Designing a nanobody against a thioredoxin domain protein

The target is a thioredoxin domain-containing protein from Thermodesulfobacteriota, possibly just one domain of it. The binder is a nanobody of 121 residues.

Target sequence: MFTAIQDMDFRSTVQSLETGVIIFVKKLCPHCKNMLKVLEKFQAIIPGVPVFTVDSEECPNSMDLAGVERVPTVCVVKKGEISAQKNGLMNPREMAAFYEAA

Starting nanobody: EVQLVESGGGLVQPGGSLRLSCAASGSISSFLITAWYRQAPGKGRELVAGITSDGSTNYADSVKGRFTISRDNAKNTLYLQMNSLRPEDTAVYYCAFSKGLVKREEYFDYWGQGTLVTVSS

Predicted structure:
């Protein structure tokens, strides 16, 4: 289970991260559940990368700051900025490659 | 609403230096990411350097150690110090400002008109 970011903490959390992954999700979202399982496997492939969730329905300011309109969307954070983002599903190896290329 | 104007471009010999300035028509304190992009002839626009509102910087690999980005909120100005210039640095340089956290060209809200830098012997 990944740490959930509240809307009021999103900016400061992103800016504090040297590296990390943030996934935007919503309740009752099968693709979101699938992508969360992918991120668990991703952490086994690239250990030491923190993963966070943002509830898109509770966090409209976070959505705006990240330029996210659809879920699931995975954002890669490097040096306090979102360097890459992708909407939809990936398998764990695609996620690892996406992270490495970000 | 905010207008950005670059200056400081010109013709310089390889190994020379230039300092680019990007003056904003209003306060820049609300912009979370401010950056320099460049576009060489026939190429796409690429990020050169960025600086966040909290002072963190990032650089393209091709310019690390030679270029320094800085930001002066009191003067509403973004700078790029360019040292050890190479012919490959020849491009139009643009400043860009974003109120969001995404460091991608598509997400910058405001752009300058560009200033030409030519590095040639």
């Amino acid at each position: 289970m990944f740490t959930a970011i509240q809307d009021m903490d999103f900016r400061s959390t992103v800016q504090s991260l040297e590296t990390g992954v943030i996934i935007f999700v919503k309740k009752l979202c099968p693709h979101c559940k699938n992508m969360l399982k992918v991120l668990e496997k991703f952490q086994a492939i690239i250990p030491g990368v923190p993963v966070f969730t943002v509830d898109s329905e509770e966090c409209p300011n976070s959505m705006d700051l990240a330029g996210v309109e659809r879920v699931p969307t995975v954002c890669v954070v490097k040096k306090g900025e979102i360097s890459a983002q992708k909407n939809g599903l990936m398998n764990p190896r695609e996620m690892a490659a996406f992270y490495e290329a970000a | 609403e905010v207008q950005l104007v670059e200056s400081g471009g010109g013709l310089v010999q390889p190994g020379g230096s230039l300092r680019l300035s990007c003056a904003a028509s209003g306060s820049i304190s609300s912009f979370l990411i401010t950056a320099w992009y460049r576009q060489a002839p026939g190429k796409g626009r690429e990020l050169v350097a960025g600086i966040t509102s909290d002072g963190s910087t990032n650089y393209a690999d091709s310019v690390k150690g030679r270029f320094t980005i800085s930001r002066d909120n009191a003067k509403n100005t973004l700078y790029l110090q360019m040292n050890s210039l190479r012919p490959e640095d020849t491009a139009v340089y643009y400043c860009a400002f974003s109120k969001g956290l995404v460091k991608r060209e598509e997400y910058f809200d405001y752009w300058g008109q560009g200033t030409l830098v030519t590095v040639s012997s």

Numbering runs sequentially along each chain, not by an antibody scheme. The target's site takes in helical stretches around Arg11 and Leu65, a strand around Ile82, and neighboring loops. All structures and outcomes here are computed predictions, not measurements. Each step makes one replacement in the running best, beginning with a nanobody that cannot be placed confidently on the target.

What happens if Y107R puts a positive charge in place of an aromatic ring in the binder's CDR3 loop? The design ranks worse. Neither version has a reliable placement, so there are no contacts to explain why.

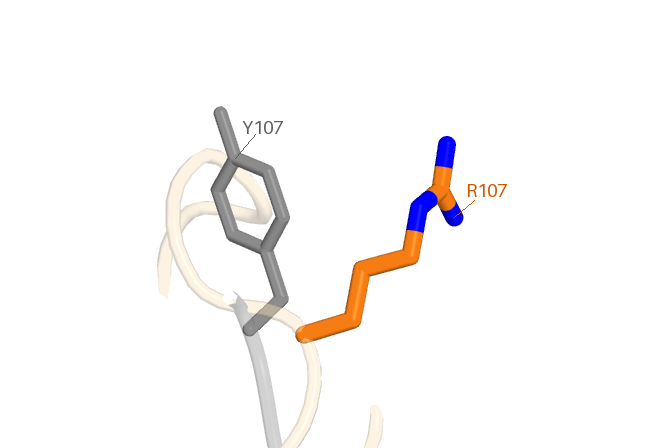
Y107R, with the old binder laid onto the new pose, the old side chain gray and the new one orange; target residues, blue in these close-ups, are too distant to be drawn. The close-ups each come from a single predicted structure, whose polar contacts are dashed; a bond that most other predictions lack is treated as absent in the text.

Would CDR3 do better with a larger, aromatic side chain, through L101Y? This ranks worse than the start. The binding position is uncertain with either residue, so we cannot trace the loss to a contact.

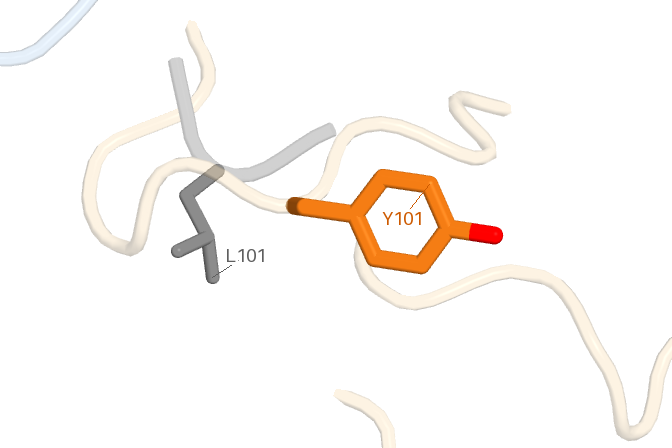
L101Y, with the old binder laid onto the new pose and no target residue near enough to draw.

What about V102L, which lengthens the next CDR3 side chain but keeps it hydrophobic? It ranks worse. The nanobody still has no settled place on the target, and the cause remains open.

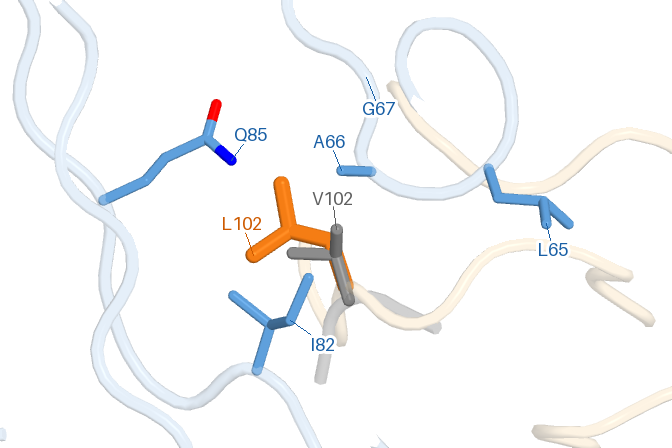
V102L beside target Leu65, Ala66, Gly67, Ile82 and Gln85.

How does CDR2 take S53K, a long, charged side chain for a small, polar one? The result ranks worse, again without a trustworthy interface to read. The starting design remains the running best.

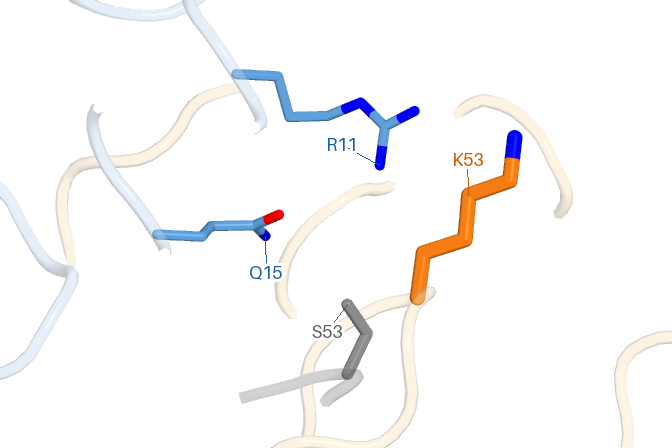
S53K beside target Arg11 and Gln15.

Does it matter which positive residue CDR3 carries, as in K103R? The design ranks far better and becomes the running best. A confident placement now appears: binder Arg103 lies against target Glu81 and forms a salt bridge with it, while its backbone hydrogen-bonds to that of target Ile82. Lysine is positive too, so charge alone is not the explanation. Arginine's broad, flat guanidinium group may pair better with the carboxylate and help hold the loop along the strand.

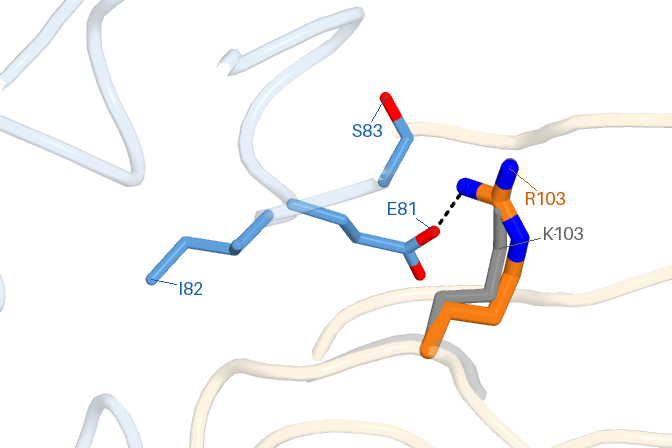
K103R beside target Glu81, Ile82 and Ser83.

Can CDR3 trade its ring for a polar amide, with Y107Q? The variant ranks far worse. Binder Tyr107 rests on target Gly67, and with glutamine the whole placement becomes uncertain. Glycine leaves its backbone exposed, and a flat ring plausibly covers it better than a flexible chain can.

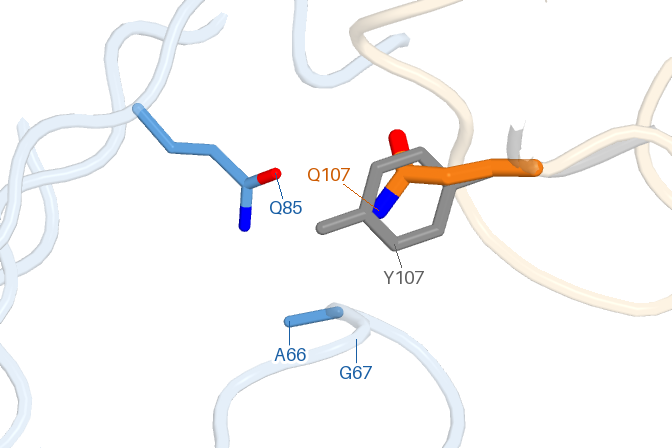
Y107Q laid onto the earlier design's pose, beside target Ala66, Gly67 and Gln85.

What does an imidazole ring do in CDR2, through T52H? It ranks far worse. Binder Thr52 sits against target Glu81, whereas the histidine version cannot be placed reliably. The ring may be too bulky for this spot.

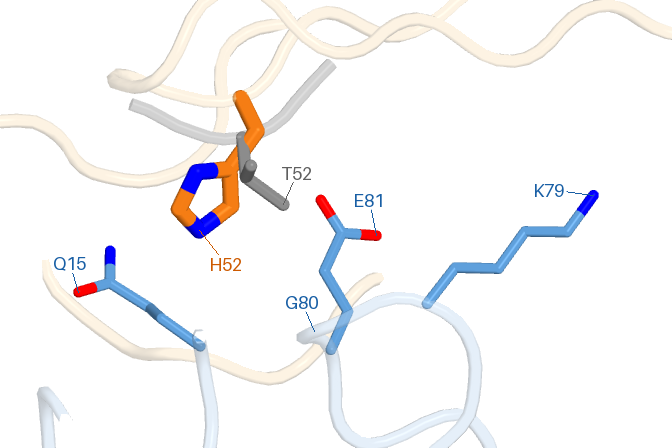
T52H beside target Gln15, Lys79, Gly80 and Glu81.

Suppose R104W swaps a CDR3 arginine for a large aromatic side chain? The design ranks far worse and loses its confident placement. Binder Arg104 only grazes target Gln85, too light a contact to explain so large a drop. Tryptophan might disturb the shape of the loop.

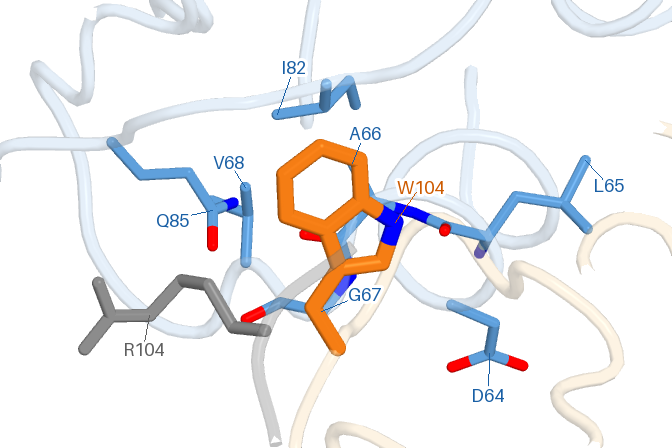
R104W laid onto the earlier design's pose, beside target residues 64 to 68, Ile82 and Gln85.

What follows from Y107F, which removes just a hydroxyl in CDR3? This ranks better, and Phe107 joins the running best. Both rings rest on target Gly67, so the contacts do not explain the gain. Since arginine and glutamine each fare worse than tyrosine, we can infer that the position suits a flat, nonpolar face.

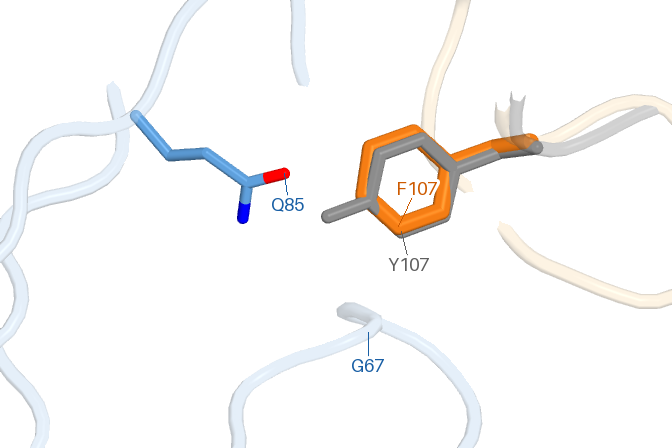
Y107F beside target Gly67 and Gln85.

How does G100R fare, placing a long side chain where CDR3 has none? It ranks better and is carried forward. Binder Gly100 merely brushes target Leu65. Arginine lies against that leucine, forms a salt bridge with target Asp64 and hydrogen-bonds to the aspartate's backbone. Its hydrocarbon stem and charged tip seem well matched to these neighbors. Elsewhere, binder Ser53 gains a hydrogen bond to target Arg11, and binder Arg104 gains one to target Gln85.

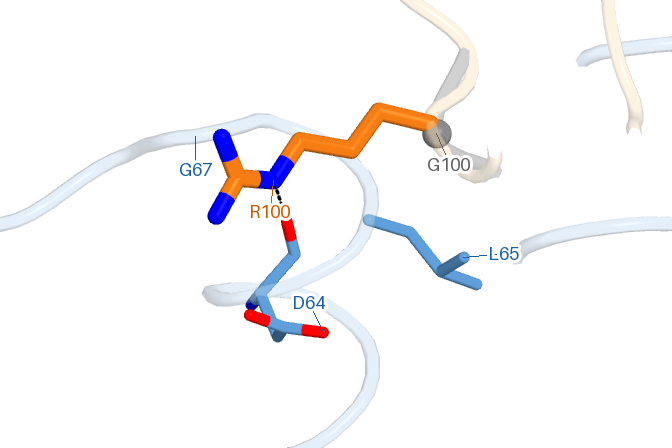
G100R beside target Asp64, Leu65 and Gly67.

And K99R, the adjacent residue in CDR3? The design ranks about the same, so the running best keeps Lys99. Either side chain makes only glancing contact with target Leu65, and arginine finds no acidic partner, which probably explains the indifference.

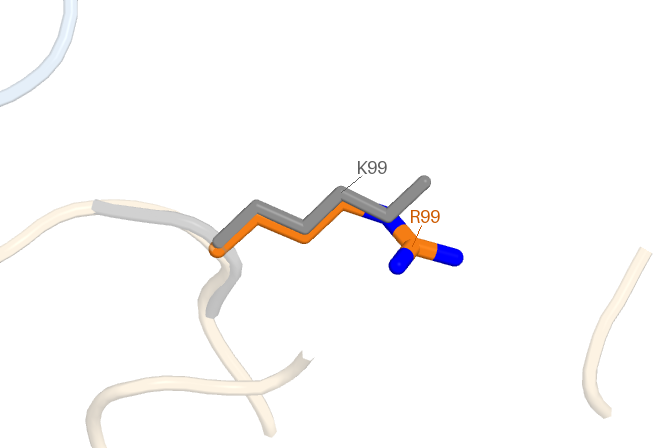
K99R, with no target residue near enough to draw.

Does CDR2 benefit from the hydrophobic ring of S53F? No, it ranks far worse. Binder Ser53 hydrogen-bonds to target Arg11 and Gln15, while phenylalanine, with no polar group, only skims them. Binder Val102 also loses its packing against target Gln85. Together with the earlier lysine, this suggests a position for a small, polar side chain.

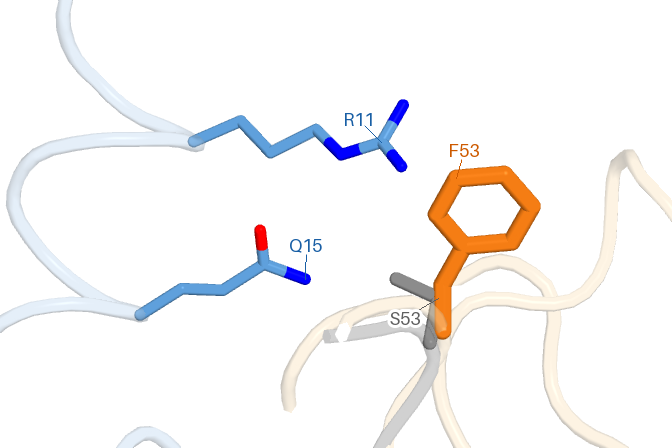
S53F beside target Arg11 and Gln15.

What if L101F enlarges a hydrophobic residue in the middle of CDR3? The design ranks far worse. Binder Leu101 nestles among target Phe10, Arg11, Val14, Gln15 and Leu65, and its backbone hydrogen-bonds to the backbones of Leu65 and Ile82. Phenylalanine keeps all this and adds packing against Ile82, though binder Ser53 loses its bond to target Arg11. The contacts hardly account for the size of the loss. As tyrosine also ranks worse, the pocket may fit leucine better than a rigid ring.

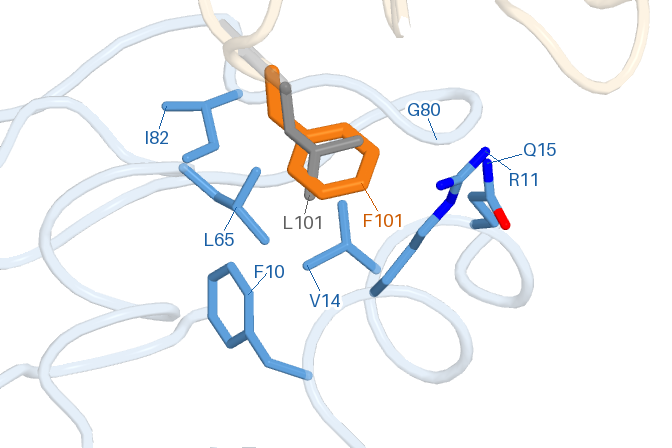
L101F among target Phe10, Arg11, Val14, Gln15, Leu65, Gly80 and Ile82.

Would a methyl group suffice in CDR3, with R100A? The variant ranks far worse. Alanine only brushes target Leu65, and the salt bridge and hydrogen bond to target Asp64 disappear. Binder Ser53 loses its bond to target Arg11, binder Val102 leaves target Gln85, and binder Lys64 comes near the like charge of target Lys79. Both glycine and alanine trail arginine, so reach seems to matter here.

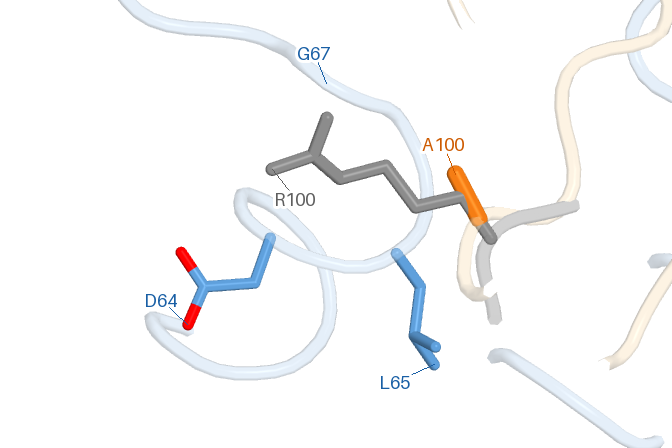
R100A beside target Asp64, Leu65 and Gly67.

Is T52H any different in CDR2 now that the running best carries Phe107 and Arg100? It again ranks far worse, this time with contacts we can read. Histidine keeps threonine's contact with target Glu81 and adds packing and a hydrogen bond with target Gln15. But binder Ser53 and Asp54 lose their own contacts with Gln15, and binder Arg100 loses its bond to the backbone of target Asp64. The larger residue appears to gain its contacts at its neighbors' expense.

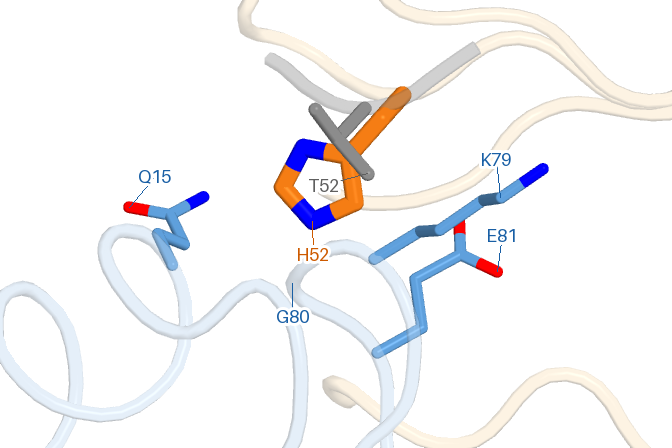
T52H beside target Gln15, Lys79, Gly80 and Glu81.

What comes of shortening a CDR1 side chain with L32V? The design ranks worse. Both residues lie against target Arg11, but the interface shifts. Binder Arg104 and Phe107 gain packing against target Ser83 and Gln85, respectively. Meanwhile, binder Ser53 loses its bond to target Gln15, Arg100 its salt bridge to target Asp64, and Leu101 its contact with target Phe10. Binder Lys64 also approaches target Lys79. Leucine's extra length may help set the angle at which the nanobody sits.

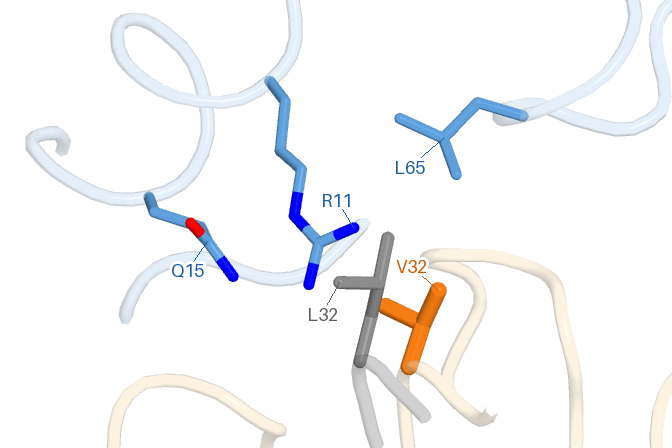
L32V beside target Arg11, Gln15 and Leu65.

What happens when D54G removes an acidic side chain from CDR2? The design ranks better and becomes the running best. Binder Asp54 presses against target Gln15, glycine only grazes it, and binder Ser53 loses its bond to target Arg11. The contacts do not explain the gain. Glycine may ease the turn of the loop, or spare it a partly buried charge.

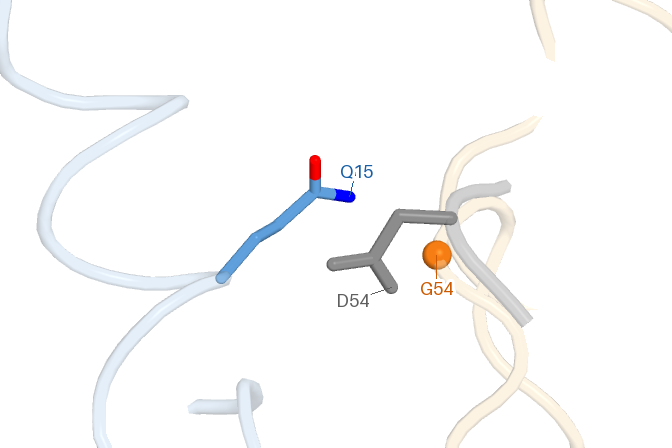
D54G beside target Gln15.

The best design overall carries K103R, Y107F, G100R and D54G. It ranks far better than the start, and its predicted interface is confident.

Final nanobody: EVQLVESGGGLVQPGGSLRLSCAASGSISSFLITAWYRQAPGKGRELVAGITSGGSTNYADSVKGRFTISRDNAKNTLYLQMNSLRPEDTAVYYCAFSKRLVRREEFFDYWGQGTLVTVSS

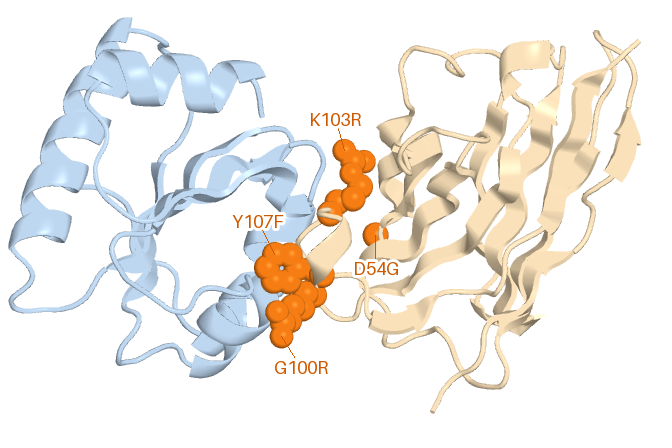
The whole final complex, with the target pale blue, the binder pale orange and the side chains that differ from the start as orange spheres.

So what does this target want from a binder? The predictions favor an interface carried mainly by CDR3. Binder Leu101 fills the pocket lined by target Phe10, Val14 and Leu65, and the loop's backbone pairs with target Leu65 and Ile82. Binder Arg103 meets target Glu81, Val102 rests on target Ala66, Ile82 and Gln85, Arg104 hydrogen-bonds to target Gln85, and the nonpolar ring of Phe107 covers target Gly67. Position 100 favors arginine, which in the final model lies against target Leu65 and Gly67 without its earlier salt bridge, so its length may count as much as its charge.

In support, the predictions favor binder Leu32 against target Arg11, Ile33 and a compact Thr52 against target Glu81, a small, polar Ser53 bonded to target Gln15, and glycine at 54. They disfavor rings at binder positions 52, 53, 101 and 104, shorter side chains at 32 and 100, and flexible polar ones at 107.